# Fitting a helical minibinder to a tyrosine recombinase domain

Our target is a tyrosine recombinase domain-containing protein from Weeksellaceae. The site is a largely nonpolar helical surface, bordered by loops and strands rich in lysine and arginine.

Target sequence: MFKDAIREEIISLNTYPFASVRIKKAKSTRLFLNKEQIEQLKNHKSSFGQTDTYFRDMFIFSCYAGGLRFSDVVTLQWKNYDENEQRIRLNIRKTKRSHQFKVGQSALEILNKYKKETSEPDDFIFPIISEANFFEQSNEYQLKVIGSKNVLCGQKLRRMGKELEFPFSLSFHLSRHTFATQALANGMRIEYVSKLLDHSDIGTTQIYAKIVNEELDKAVEQFIE

We start from a 63-residue minibinder that lays two helices across this site.

Starting binder: NEALEKLKEAKEALVIAHMAVLYIIAKHPVSMKTQRYLYDADKNLDDATDDVDNAIRDVKERM

The two are predicted to dock like this:
């Protein structure tokens, strides 16, 4: 893994005449959402149907909850959320791996917005999938339903990004990209970001030495808003 | 099993490459055009890592 030692050494050498120019270039537009863009998305007042609001909230949730992919967010159930520990536990659909992590404050606020007194453990957190007995259906059926919702989500997100005049197209994968790049930009260690993206079990190299949940949870608290 | 060992090596290389791409975008000043290439690389590396991970599971289940 790369370290920023060379960059820090270059910056500390105040004799380099173009250091300020390089800092100025680092302020260029980035292809991930910043705080201002996330707030614009939260406060966007276009003529939304209720489903549009759900897709927006799912996108923001993913930005602060491990960068979960659309397929995992749309099928997330209340039993996957441990309210006492503020932790998500799930099996990732694409890889079948067990994954768990503490959620950021913004994701917690969304969970509190969606939790109702009538919510049951098997209910979907985000009410997008209405098909009866979804998990009892064939894998082919489940993939077809998720795919259909994903196409619709992409259409709504792209429209929202255009209305907000973002300099990039808004798609659900951008939530996962934003999660990882914001965490790295804020100074979270590469190893922790990789673990939160579910890159675990990569041959147990010294780079990914065992990370205890407590250290990972503290990193989420420190670097994930 | 040689197949399993090579798949694990492939996954490790893909993860290292994926994190390097994300780190460049997060820490270094690159043009929006370059960022779009790296965003596409992020998506492709993410997918490839998952595909290799699934191949690893399939090989393990057949052992």
């Amino acid at each position: 893994m790369f370290k920023d030692a060379i960059r820090e050494e270059i910056i500390s050498l105040n004799t380099y005449p173009f250091a300020s120019v390089r800092i100025k270039k680092a302020k260029s537009t980035r292809l991930f959402l910043n705080k201002e863009q996330i707030e614009q998305l939260k406060n966007h007042k276009s003529s939304f149907g209720q489903t549009d609001t759900y897709f927006r909230d799912m996108f923001i949730f993913s930005c602060y909850a491990g960068g979960l992919r659309f397929s995992d967010v749309v099928t997330l159930q209340w039993k996957n959320y441990d309210e006492n520990e503020q932790r998500i536990r799930l099996n990732i659909r694409k890889t079948k791996r067990s994954h768990q992590f503490k959620v950021g404050q913004s994701a917690l606020e969304i969970l509190n917005k969606y939790k109702k007194e009538t919510s049951e453990p098997d209910d979907f957190i985000f009410p997008i999938i209405s098909e009866a007995n979804f998990f009892e259906q064939s894998n082919e059926y489940q993939l077809k339903v998720i795919g259909s919702k994903n196409v619709l989500c992409g259409q709504k997100l792209r429209r929202m990004g255009k209305e907000l005049e973002f300099p990039f197209s808004l798609s659900f994968h951008l939530s996962r990209h934003t999660f990882a790049t914001q965490a790295l930009a804020n100074g979270m260690r590469i190893e922790y970001v990789s673990k939160l993206l579910d890159h675990s079990d990569i041959g147990t190299t010294q780079i990914y030495a065992k990370i205890v949940n407590e250290e990972l949870d503290k990193a989420v608290e420190q670097f994930i808003e | 099993n040689e197949a399993l060992e090579k798949l694990k090596e492939a996954k490790e290389a893909l993860v290292i490459a994926h994190m390097a791409v994300l780190y460049i975008i997060a820490k270094h000043p690159v043009s929006m055009k370059t960022q779009r290439y790296l965003y596409d690389a992020d998506k492709n590396l993410d997918d490839a890592t998952d595909d290799v991970d699934n191949a690893i599971r399939d090989v393990k289940e057949r052992m």

Every structure and binding change we discuss is a computed prediction, and none is confirmed by measurement. Mutations are always in the binder, and each mutant is compared with the reference, the best design so far.

## 1. Thr49 to Ile

Thr49, in the second helix, only grazes the target's His199. With Ile here, predicted affinity increases, and this mutant becomes the reference. Ile49 rests against the histidine, and binder Tyr39 gains a hydrogen bond to the backbone of target Leu174. A nonpolar side chain may suit this spot better than a hydroxyl.

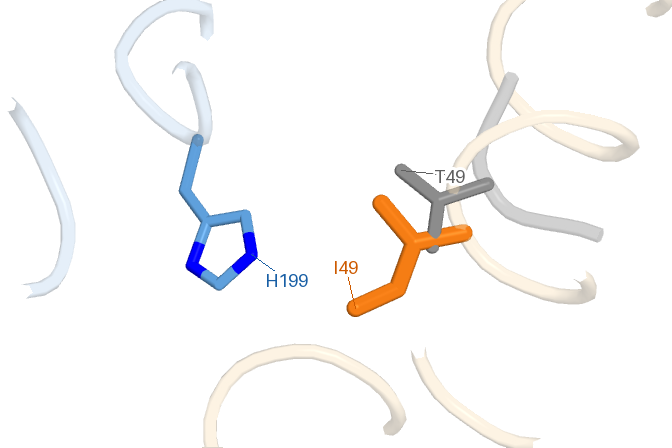
Thr49 to Ile beside target His199, with the old side chain gray, the new one orange and target residues blue. In every panel, a dashed line is a polar contact in that particular model; the description keeps to bonds found in a majority of the models.

## 2. Ile49 to Ala

Now we shorten Ile49, which leans on target His199, to Ala. Predicted affinity is about unchanged, so Ile stays. Alanine hardly reaches the histidine, which suggests that the earlier gain owes less to that contact than to replacing threonine, a polar residue and a poor helix former.

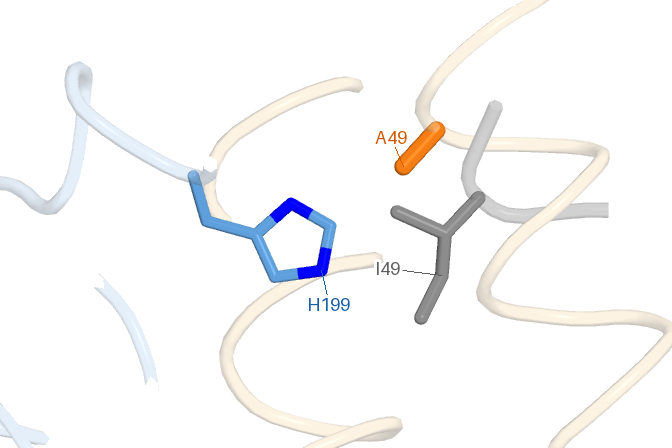
Ile49 to Ala, with target His199.

## 3. Pro29 to Leu

Pro29 sits in the loop between the binder's helices and brushes target Arg30. The Leu mutant is far less likely to bind, by the model. Leucine finds no lasting partner, and binder Ile25 and Gln35 lose hydrogen bonds to the target's Thr29–Leu31 stretch. Proline's rigidity probably holds the turn that positions them.

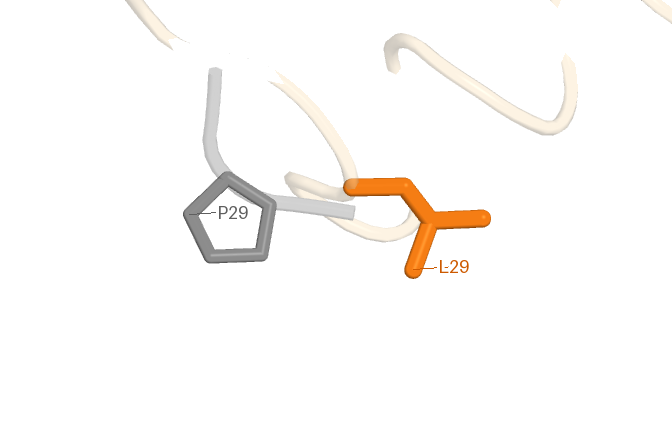
Pro29 to Leu, with the old binder laid onto the new pose and no target residue close enough to draw.

## 4. Lys43 to Phe

Lys43, in the second helix, lies against target His173. Phenylalanine here is predicted to be very harmful. The ring still meets His173, but contacts fail elsewhere, including the hydrogen bond from binder Tyr39 to target Ser171. Perhaps a rigid ring crowds a place where flexible lysine fits.

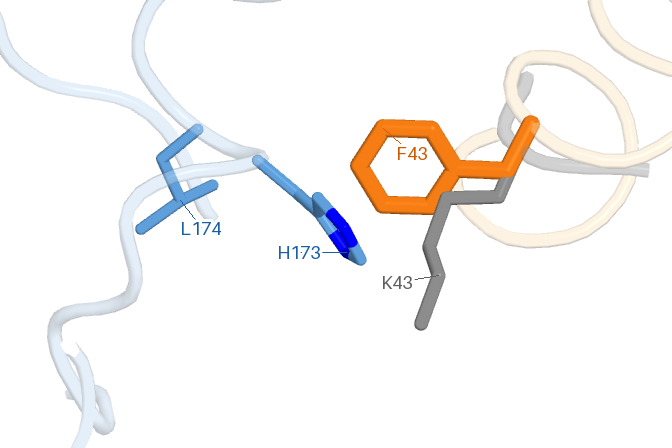
Lys43 to Phe, with target His173 and Leu174.

## 5. Tyr39 to Lys

Tyr39, on the same helix, nestles among target Leu31, His173, Leu174 and His177, hydrogen bonding to Ser171 and the Leu174 backbone. Predicted affinity decreases sharply with Lys. The new side chain only skims the two leucines, and binder Asp42 loses its hydrogen bond to His173. This pocket seems to need a broad ring with a polar tip.

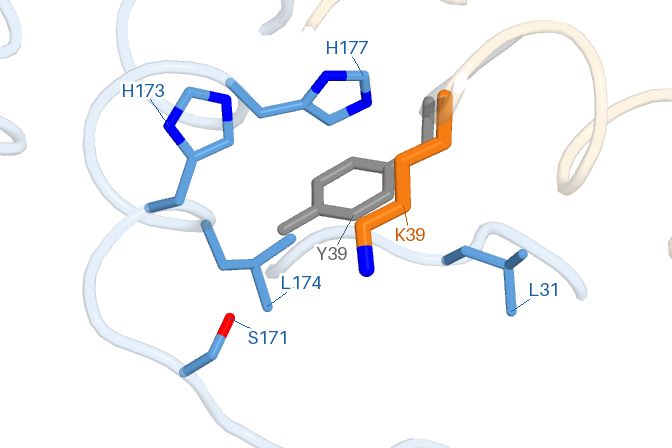
Tyr39 to Lys, with target Leu31, Ser171, His173, Leu174 and His177.

## 6. Met19 to Arg

On the first helix, Met19 fits against target Ile190, Val193, Ser194 and His199. The Arg mutant scores far below the reference. The binder shifts, and arginine instead hydrogen bonds to the backbone of target Gly203. Burying a charge in methionine's mostly nonpolar patch is probably too costly.

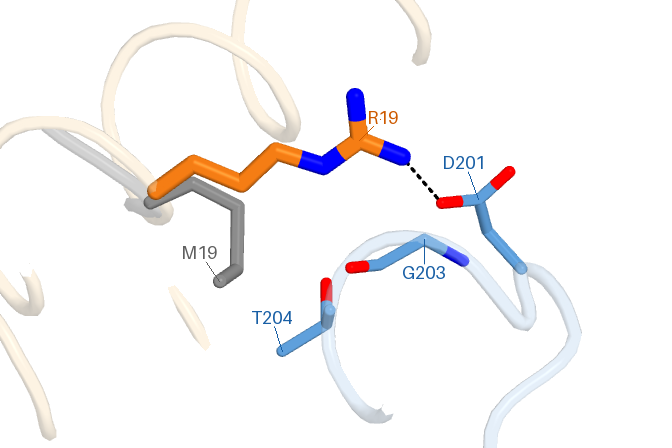
Met19 to Arg, with the old binder laid onto the new pose, near target Asp201, Gly203 and Thr204.

## 7. Arg57 to Asn

Late in the second helix, Arg57 touches target Thr95 and Lys96 and hydrogen bonds to the Thr95 backbone. Asn is predicted to be harmless, though no improvement, and we keep Arg. Asparagine retains only a faint touch on Thr95, so these peripheral contacts appear dispensable.

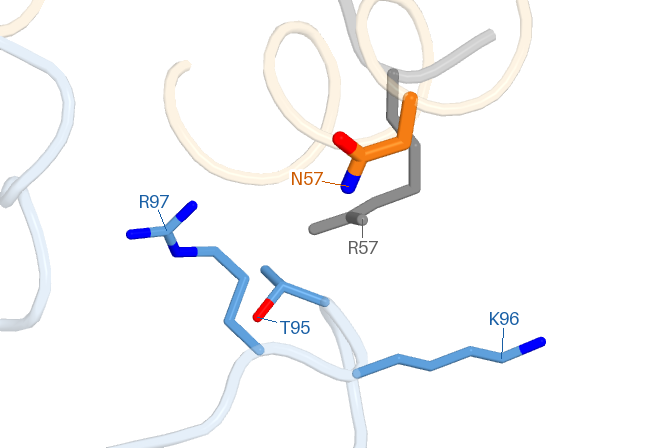
Arg57 to Asn, with target Thr95, Lys96 and Arg97.

## 8. Ile16 to Lys

In the reference model, Ile16 of the first helix meets Ile6 and Ile10, near the target's N-terminus. Lysine is expected to hurt badly. It makes no consistent target contact, and the binder adopts a different pose. A charge may be unwelcome on this nonpolar face, although the changed pose leaves the cause uncertain.

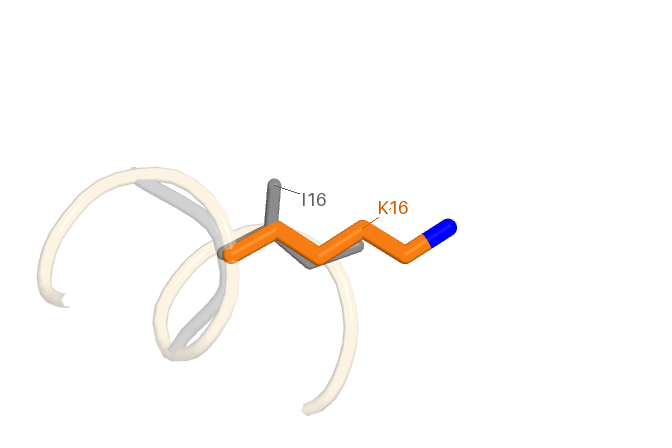
Ile16 to Lys, with the old binder laid onto the new pose and no target residue within drawing range.

## 9. Glu12 to Gln

One turn earlier, Glu12 forms a salt bridge with target Lys3 and contacts Ile202. The Gln mutant scores level with the reference and is not kept. Glutamine gives up the bridge and merely brushes target Gly203, Thr204 and Ile207, so that charge pair seems to contribute little.

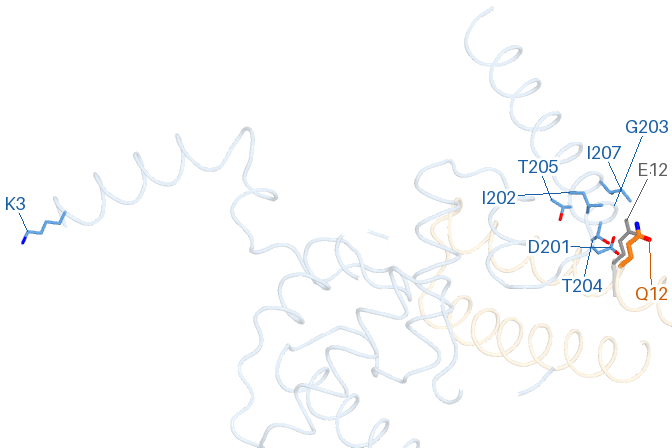
Glu12 to Gln, with target Lys3, Ile202, Gly203, Thr204 and Ile207.

## 10. Ile25 to Val

Ile25, near the end of the first helix, sits against target Phe32, His177 and Thr181, while its backbone hydrogen bonds to Arg30. Valine is expected to help, and we carry it forward alongside Ile49. It keeps the same partners, so the contacts do not explain the gain. The smaller side chain may simply fit more comfortably.

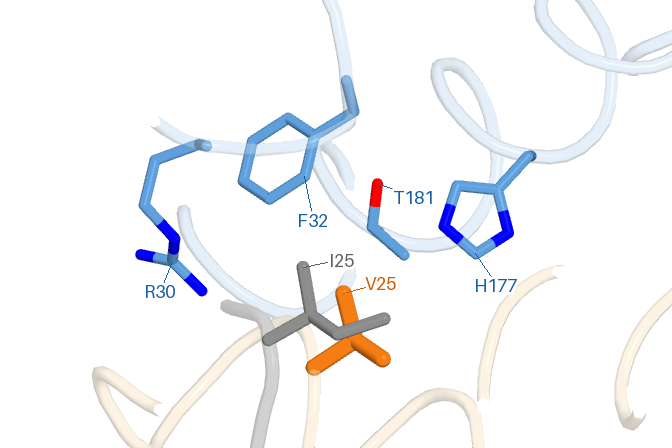
Ile25 to Val, with target Arg30, Phe32, His177 and Thr181.

## 11. Leu22 to Thr

Leu22, in the first helix, rests on target Ala180. With Thr, predicted affinity decreases. Threonine touches target Thr181 and Leu184 as well as Ala180, but binder His18 loses its hydrogen bond to target His199. Extra neighbours apparently cannot make up for a shorter, more polar side chain.

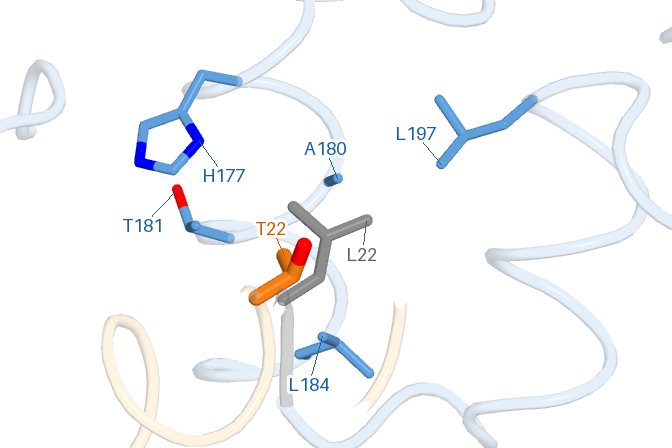
Leu22 to Thr, with target Ala180, Thr181 and Leu184.

## 12. Asp53 to Glu

Asp53, in the second helix, lies at the edge of contact with target Thr95 and Arg97. Lengthening it to Glu leaves predicted affinity much the same, and Asp stays. Glutamate reaches both residues and forms a salt bridge with Arg97, but competition from water may leave such a pair worth little.

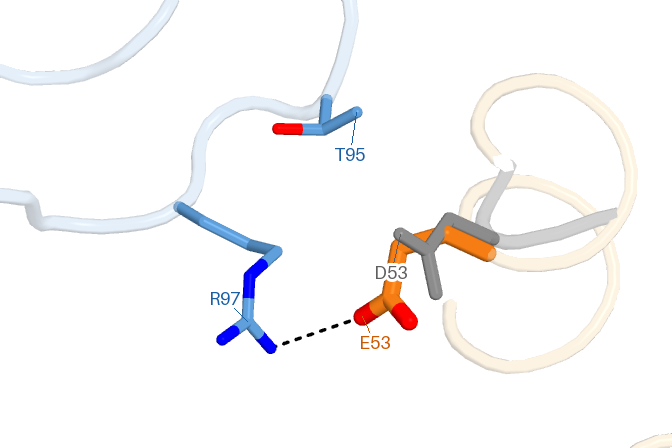
Asp53 to Glu, with target Thr95 and Arg97.

## 13. Asp50 to Ala

Nearby, Asp50 makes a salt bridge with target Arg69 and contacts Lys94 and Thr95. The Ala mutant is more likely to bind, by the model, and becomes our reference. Alanine keeps only the Lys94 contact, while binder Asp46 settles against target His173. Removing a charge may ease repulsion among the binder's clustered aspartates, and alanine also favors a helix.

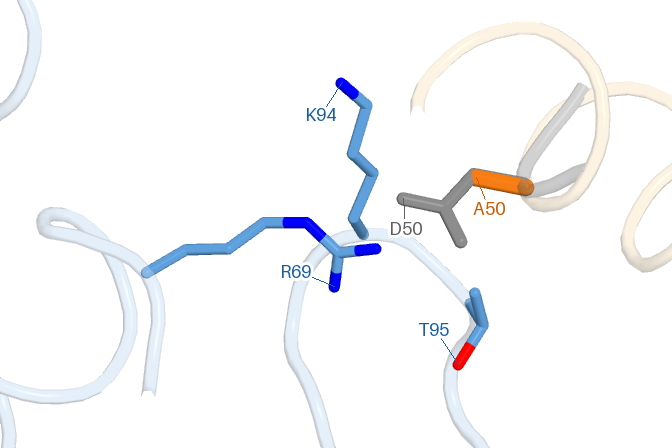
Asp50 to Ala, with target Arg69, Lys94 and Thr95.

## 14. Leu22 to Thr, with Ala50 in place

Leu22 still contacts target Ala180 when we repeat the change to Thr. This mutant scores below the new reference. Again threonine adds target Thr181 and Leu184, and again binder His18 loses its bond to target His199. The repetition supports a preference for a larger nonpolar residue here.

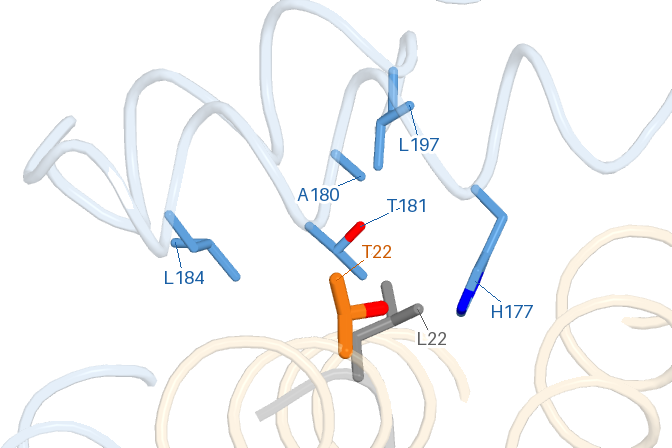
Leu22 to Thr in the Ala50 background, with target Ala180, Thr181 and Leu184.

## 15. Lys27 to Pro

At the end of the first helix, Lys27 hydrogen bonds to the backbone of target Leu184. Proline is predicted to be harmful. It loses that bond and just grazes target Arg30, while binder Val25 parts from target His177. Proline may also distort the helix's last turn.

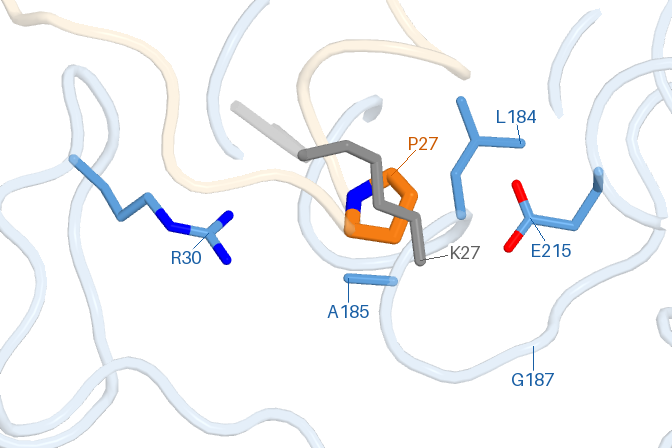
Lys27 to Pro, with target Arg30, Leu184 and Ala185.

## 16. Asp46 to Glu

Asp46, midway along the second helix, forms salt bridges with target Arg69 and Arg176 and touches His173. The Glu mutant is less likely to bind, by the model. Both bridges survive, but the His173 contact goes. Since the charge is unchanged, the shorter reach of aspartate probably matters.

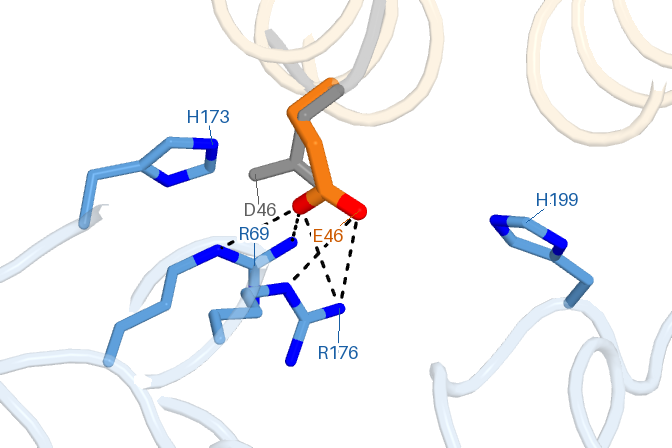
Asp46 to Glu, with target Arg69, His173 and Arg176.

## 17. Val30 to Leu

Val30, in the binder's loop, has no regular partner on the target. Leu makes no clear difference to predicted affinity, so Val remains. Leucine only glances off target Thr29, suggesting that this position contributes little.

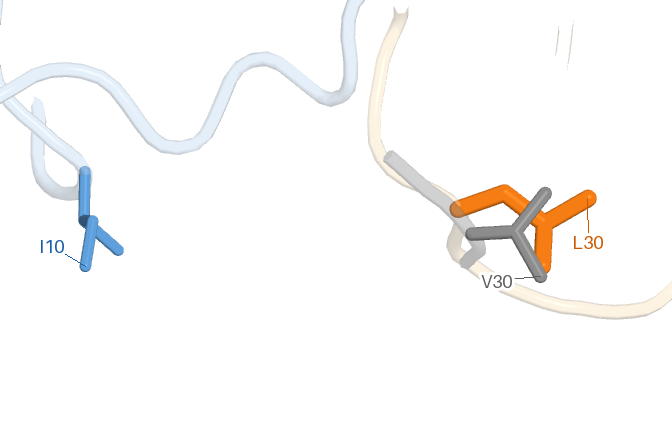
Val30 to Leu, with target Ile10.

## What this target wants

The best design combines Thr49 to Ile, Ile25 to Val and Asp50 to Ala. It scores far above the start, and its interface is predicted with confidence.

Final binder: NEALEKLKEAKEALVIAHMAVLYIVAKHPVSMKTQRYLYDADKNLDDAIADVDNAIRDVKERM

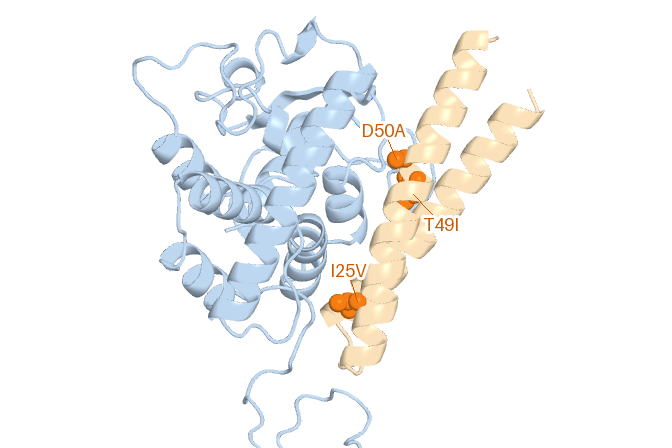
The final complex, with the target pale blue, the binder pale orange and the changed side chains as orange spheres.

On the binder's first helix, the predictions favor nonpolar side chains: Ile16, Met19 against target Ile190 and Val193, Leu22 over target Ala180, and a compact Val25 by target Phe32. Lys27 and Pro29 appear to secure the contacts around the turn.

On the second helix, they favor the ring and hydroxyl of Tyr39, a flexible Lys43, and the short acid Asp46 between target Arg69 and Arg176. Position 49 does well with either Ile or Ala, and position 50 prefers Ala to Asp. Binder positions 12, 30, 53 and 57 tolerate the substitutions tried.

The predictions argue against charges on the nonpolar face, a bulky ring at 43, and proline at 27 or its removal at 29. They also caution against counting on salt bridges: adding one at 53 brings no predicted gain, while the design that gives one up at 50 scores higher.